Scientist: How does a nanobody hold a helical surface where greasy leucine, isoleucine and aromatic side chains lie among charged lysine, arginine and glutamate? That is the problem posed by the ICEBs1 excisionase from Bacillota.

The target sequence is: MSRDRKIVNIDRKEDELSQITMLNAKDVQKILQVSQAKAYEIIRSLNMELKEKGFYVLQGKINKDYFEERFYGKG

The starting nanobody is: QVQLQESGGGLVQAGGSLRLSCAASGNIADSLAAGWYRQAPGKERELVAGIRITGVTDYADSVKGRFTISRDNAKNTVYLQMNSLKPEDTAVYYCAVSDDVGGFGVDAMDYWGQGTQVTVSS

Predicted structure:
């Protein structure tokens, strides 16, 4: 339990043996056209939000679905 | 760190138009959100319009259809086009940007301009 972190949205895709898409800093930098340093800051901030919501997170990566919700979702 | 300078305010007749500009120094390309806010005498500062780095916008209900926010990263500038102005739009208008992931709330903004007065006469 404590070693296997739950990835955001993995339960929604469990029936499909789903492919969880994670973005790294290079992906974030390319998508948003921000500096590399900013891309790392964004990933840390989003993962902090997910931890506060009770989700497990992977260091240095961010769940793509959550990233898209926060940057392309309705404000 | 980031400095914001508003311009384009002034006195205008009701029904008229103004375009506000917010010129930024530093890394506006790394700013995740920008917005225009206003504060009338005796009132709290409120969101008028916000724009995310992705281009997603949000507007106060009172200005929808009349105001348009836009962002030009090449010019390091955020704009507010204000059409069909009303006396109720009279306020000091502030530009703000955020370095963090968050909404457009006043307390979510990291850097603020000094404000530009907009006065709409009836």
């Amino acid at each position: 339990m404590s070693r296997d972190r739950k990835i955001v949205n993995i339960d929604r895709k469990e029936d499909e043996l789903s492919q969880i898409t994670m973005l790294n800093a290079k992906d974030v930098q390319k998508i948003l056209q921000v500096s590399q340093a900013k891309a790392y800051e964004i990933i840390r901030s989003l993962n902090m939000e997910l931890k506060e919501k009770g989700f497990y997170v992977l260091q240095g990566k961010i769940n793509k679905d959550y990233f898209e919700e926060r940057f392309y979702g309705k404000g | 760190q980031v400095q914001l300078q508003e311009s384009g305010g002034g006195l205008v007749q009701a029904g008229g138009s103004l375009r506000l500009s917010c010129a930024a120094s530093g890394n506006i390309a790394d700013s995740l959100a920008a917005g225009w806010y206003r504060q009338a005498p005796g009132k709290e500062r409120e969101l008028v319009a916000g724009i995310r780095i992705t281009g997603v916008t949000d507007y106060a209900d009172s200005v929808k259809g009349r105001f348009t926010i836009s962002r030009d990263n090449a010019k390091n500038t955020v704009y507010l086009q204000m059409n069909s102005l009303k006396p109720e739009d009279t306020a000091v208008y502030y530009c703000a940007v955020s370095d963090d992931v968050g909404g457009f709330g006043v307390d979510a903004m990291d850097y603020w301009g000094q404000g530009t007065q907009v006065t709409v006469s009836s």

Colleague: Every outcome and structure here is computed, not measured. Numbering runs sequentially along each chain, without an antibody scheme. Each candidate is compared with the parent sequence, the best so far.

Scientist: The binder's Val101, in CDR3, rests against target Leu46, Arg70 and Phe71. Would changing valine 101 to proline loosen the grip?

Colleague: No, the predicted grip tightens, and proline enters the parent sequence. It touches Arg70 and Phe71, while binder Asp99 and Asp100 gain salt bridges to target Lys38 and Arg70, and binder Asp30 loses its hydrogen bonds to target Ser35. Proline may stiffen the loop favorably.

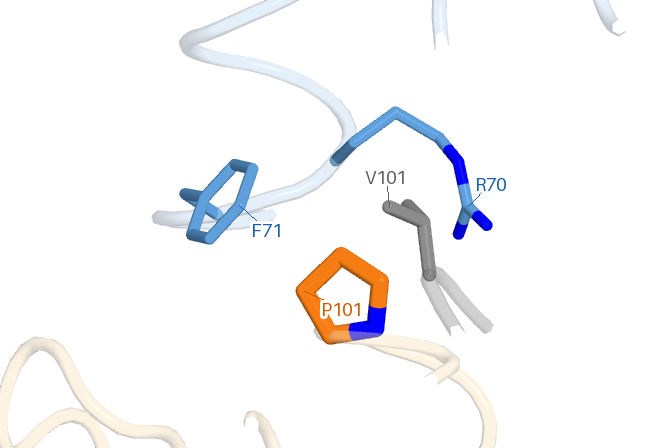
Valine 101 to proline near Arg70 and Phe71, with the old binder overlaid on the new pose (old side chain gray, new orange, target blue). Each close-up shows one of several predicted models, with close polar atoms joined by dashes; the text goes by what most predictions agree on, which may be fewer bonds.

Scientist: In CDR2, Thr54 hydrogen-bonds to the target's Phe71 backbone and contacts Phe71 and Tyr72. Would threonine 54 to phenylalanine strengthen binding?

Colleague: No, predicted binding is far weaker, with no reliable pose. The ring cannot make that bond and may be too bulky.

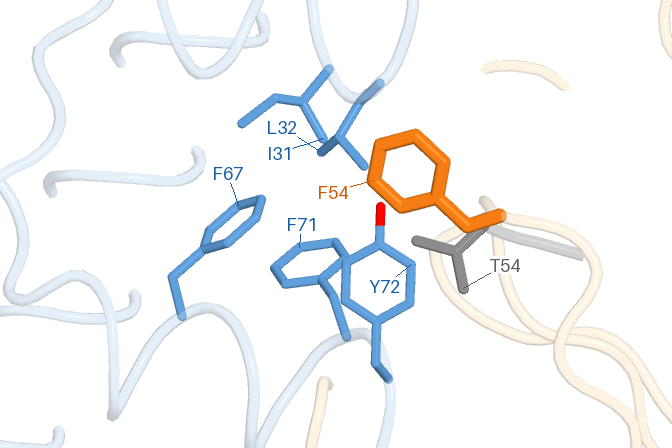
Threonine 54 to phenylalanine, overlaid on the earlier pose near target Leu32, Phe71 and Tyr72.

Scientist: How would you describe the impact of threonine 54 to glycine?

Colleague: Strongly negative in the prediction, again without a trustworthy pose. Bulk alone cannot explain both results, so threonine's hydroxyl and snug fit probably matter.

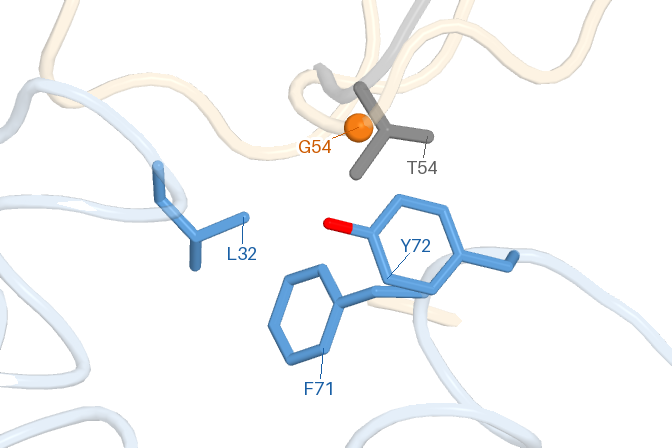
Threonine 54 to glycine near target Leu32, Phe71 and Tyr72.

Scientist: Ala33, in CDR1, has no steady target contact. Weaker or stronger with alanine 33 to phenylalanine?

Colleague: Much stronger, as modelled, and it joins the parent sequence. The ring lies against target Arg70 and Phe71, and binder Arg52 settles onto Phe71 and Tyr72. Both new salt bridges vanish, so the added packing apparently outweighs them.

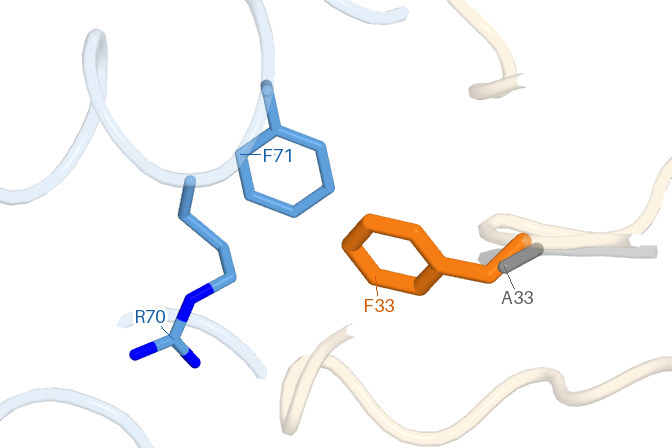
Alanine 33 to phenylalanine beside target Arg70 and Phe71.

Scientist: Nearby Ser31 also lacks a steady contact. Would serine 31 to isoleucine cost any grip?

Colleague: No, the computed grip improves, and the change is kept. Isoleucine makes no steady contact either, but binder Asp30 gains packing against target Val34, and Pro101 against Phe71. Any effect seems indirect, perhaps through loop shape.

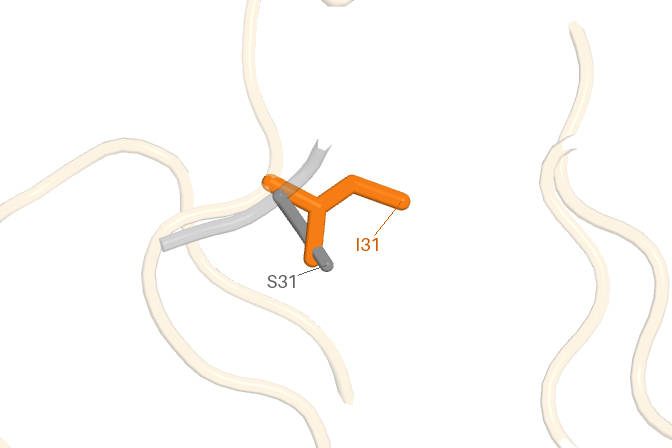
Serine 31 to isoleucine, with no target residue close enough to draw.

Scientist: Gly103, in CDR3, only grazes target Arg70. Would glycine 103 to phenylalanine strengthen the hold?

Colleague: No, the predicted hold weakens greatly. The new ring reaches Arg70 and Phe71, but binder Phe33 loses both. The two rings seem to compete for one patch.

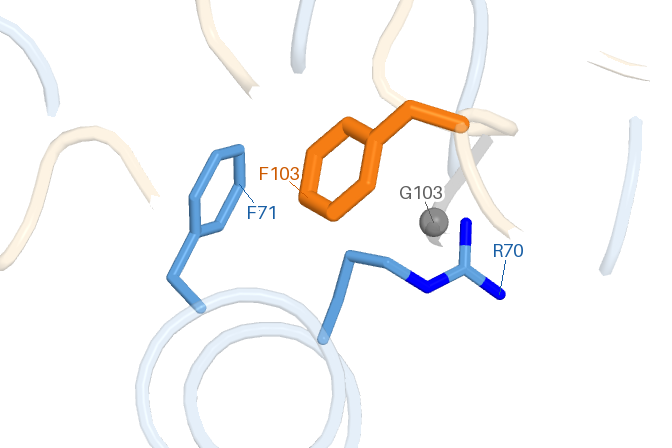
Glycine 103 to phenylalanine beside target Arg70 and Phe71.

Scientist: The binder's Leu32, in CDR1, nestles against target Ile42 and Phe71. What is the impact of leucine 32 to arginine?

Colleague: Most likely very negative: the model finds no dependable pose. A charge probably suits this greasy spot poorly.

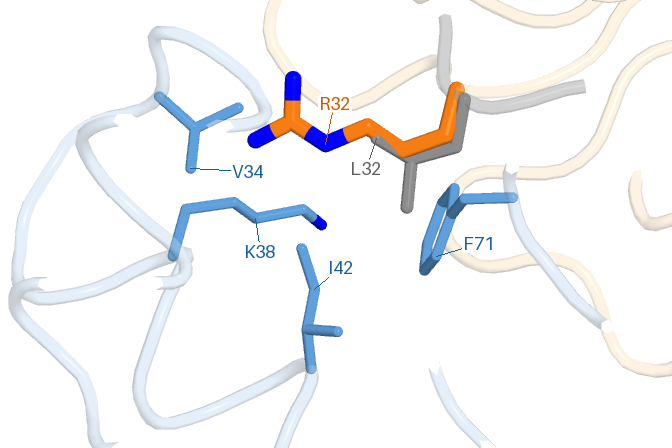
Leucine 32 to arginine, overlaid on the earlier pose near target Lys38, Ile42 and Phe71.

Scientist: Binder Thr54 still bonds to the Phe71 backbone. Weaker or stronger with threonine 54 to glycine in the current parent sequence?

Colleague: Far weaker by prediction, with no convincing pose. The improvements in CDR1 apparently cannot cover for threonine.

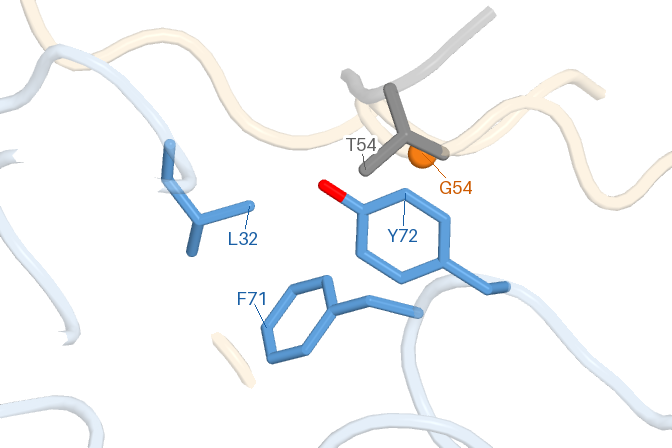
Threonine 54 to glycine, with target Leu32, Phe71 and Tyr72.

Scientist: Back at the binder residue touching Ile42 and Phe71, would leucine 32 to methionine loosen the grip?

Colleague: Yes, the modelled grip loosens sharply, leaving no reliable pose. Methionine is nonpolar too, so leucine's branched shape probably counts as well.

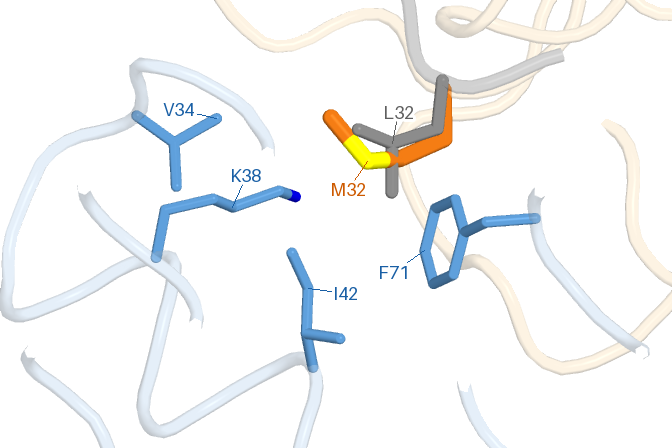
Leucine 32 to methionine near target Val34, Ile42 and Phe71.

Scientist: Ile53, in CDR2, leans on target Phe71. Would isoleucine 53 to methionine strengthen binding?

Colleague: No, predicted binding weakens. Methionine keeps Phe71 and adds target Leu32, but binder Arg52 loses Tyr72, and Asp30 shifts from Val34 to Lys38. Those disturbances may outweigh the gain.

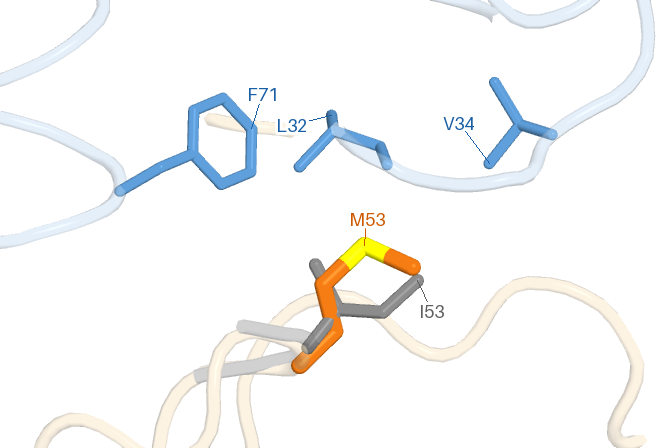
Isoleucine 53 to methionine near target Leu32, Val34 and Phe71.

Scientist: Asp99, in CDR3, hydrogen-bonds through its backbone to target Lys38. What effect does aspartate 99 to phenylalanine have?

Colleague: Negligible, most likely, so aspartate stays. The modelled bond survives, presumably because it needs no particular side chain.

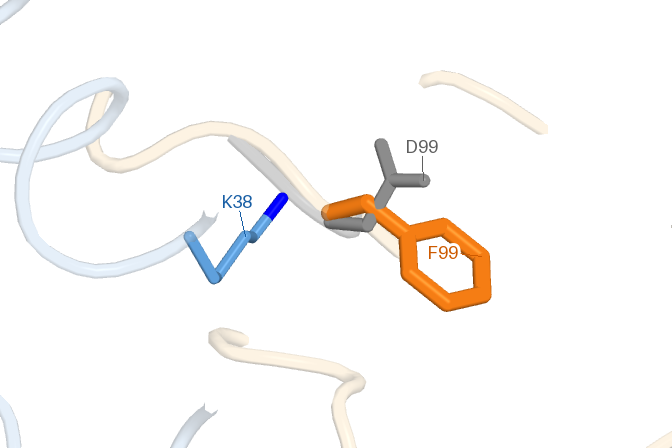
Aspartate 99 to phenylalanine beside target Lys38.

Scientist: Val56, in CDR2, touches target Tyr72. Weaker or stronger with valine 56 to isoleucine?

Colleague: Neither, as computed, and valine remains. Isoleucine touches the same ring, and its extra carbon seems to add little.

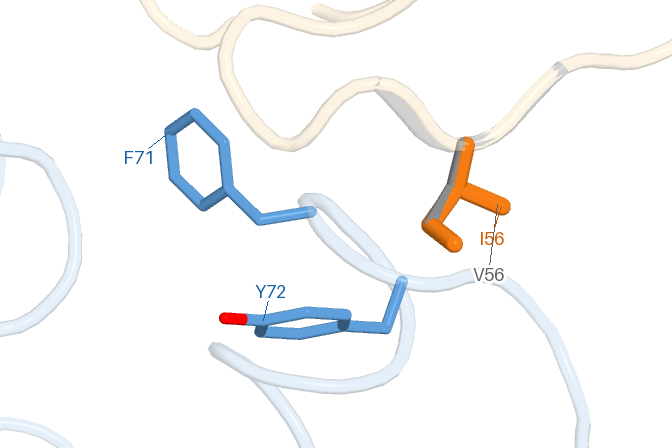
Valine 56 to isoleucine near target Phe71 and Tyr72.

Scientist: Binder Phe33 covers target Arg70 and Phe71. Would phenylalanine 33 to arginine loosen the grip?

Colleague: Yes, severely in the prediction, and no credible pose emerges. It probably sacrifices ring packing while bringing positive charge near Arg70.

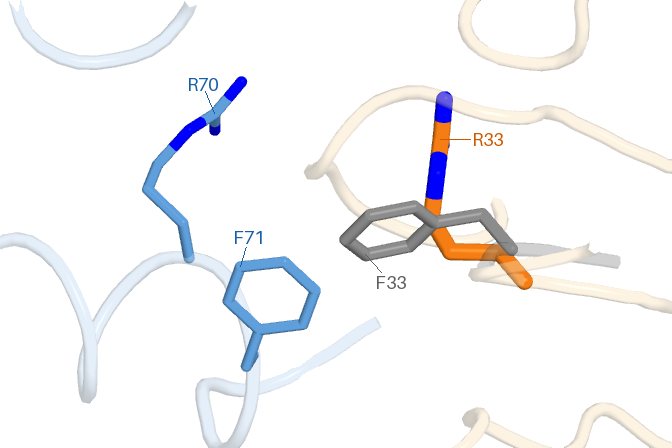
Phenylalanine 33 to arginine beside target Arg70 and Phe71.

Scientist: Returning to binder Ile53, against Phe71, would isoleucine 53 to arginine strengthen binding?

Colleague: No, predicted binding stays roughly level, so isoleucine stays. Arginine leaves Phe71, hydrogen-bonds to the backbone of target Leu32 and Gln33, and contacts target Leu32 and Val34. The new contacts may simply offset the loss.

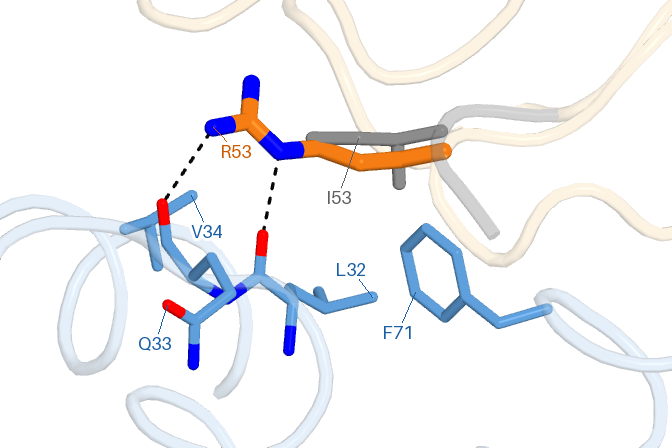
Isoleucine 53 to arginine near target Leu32, Gln33, Val34 and Phe71.

Scientist: And the impact of aspartate 99 to valine, where the binder's backbone meets Lys38?

Colleague: Negligible in the model, and it is not kept. The backbone bond again persists, apparently indifferent to the side chain.

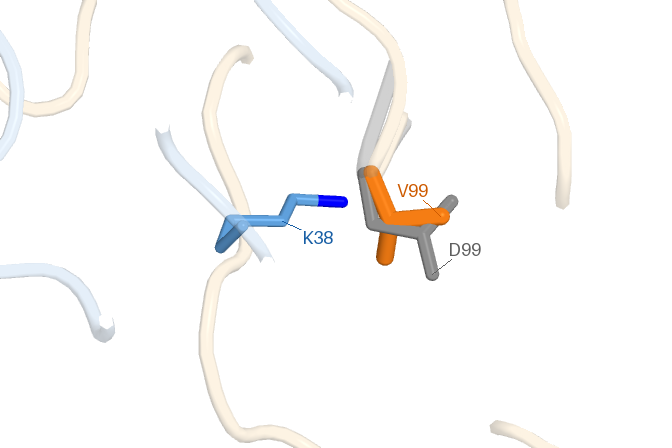
Aspartate 99 to valine beside target Lys38.

Scientist: Weaker or stronger with threonine 54 to aspartate, at the binder's contact with Phe71 and Tyr72?

Colleague: Much weaker, as predicted, with no dependable pose. Polarity alone seems insufficient: threonine can donate a hydrogen bond to a backbone carbonyl, whereas charged aspartate cannot.

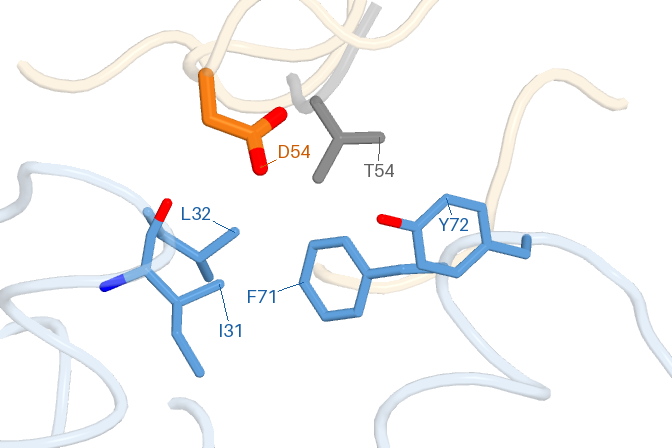
Threonine 54 to aspartate near target Leu32, Phe71 and Tyr72.

Scientist: Binder Pro101 now contacts target Ile42, Ser45, Leu46 and Phe71, and its backbone bonds to Arg70. Would proline 101 to glycine loosen the grip?

Colleague: Yes, the expected grip loosens. Only the backbone bond remains, suggesting that proline's ring supplies useful packing and perhaps rigidity.

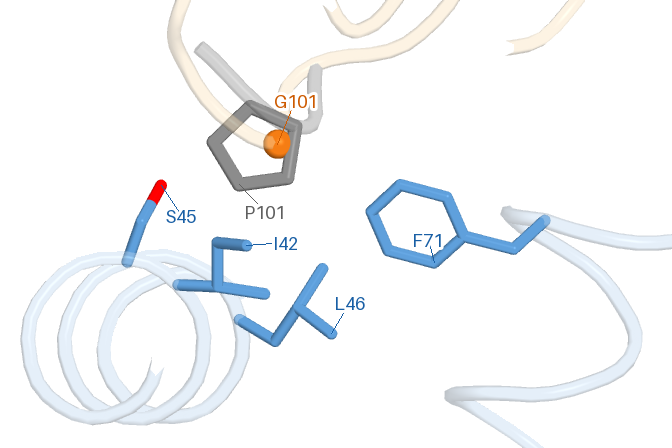
Proline 101 to glycine near target Ile42, Ser45, Leu46 and Phe71.

Scientist: Which design comes out best?

Colleague: The one carrying Ile31, Phe33 and Pro101, predicted to bind far better than the start, with a confidently modelled interface.

Its sequence is: QVQLQESGGGLVQAGGSLRLSCAASGNIADILFAGWYRQAPGKERELVAGIRITGVTDYADSVKGRFTISRDNAKNTVYLQMNSLKPEDTAVYYCAVSDDPGGFGVDAMDYWGQGTQVTVSS

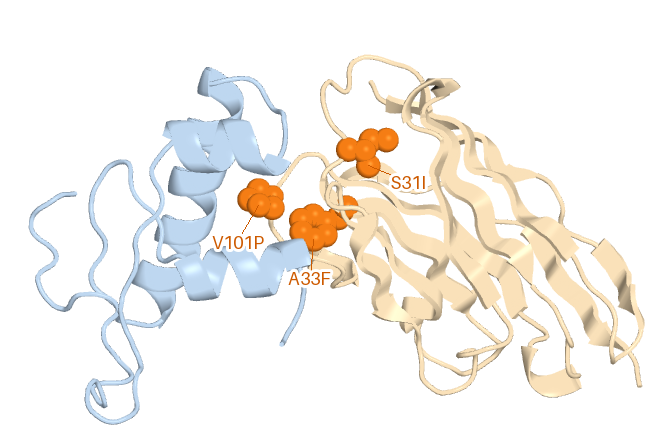
The final complex, target pale blue and binder pale orange, with side chains that differ from the start as orange spheres.

Scientist: So what does this target want from a binder?

Colleague: The predictions favor close packing around target Phe71, extending to Ile42, Arg70 and Tyr72. On the binder, that means branched leucine at 32, an aromatic ring at 33, proline at 101 and threonine at 54, with its backbone-binding hydroxyl. Isoleucine at 31 seems to help indirectly. Position 99 tolerates varied side chains, 56 accepts valine or isoleucine, and 53 accepts isoleucine or arginine but fares worse with methionine. The predictions argue against arginine at 32 or 33, methionine at 32, glycine at 101, replacing Thr54, and a second ring at 103 competing with Phe33.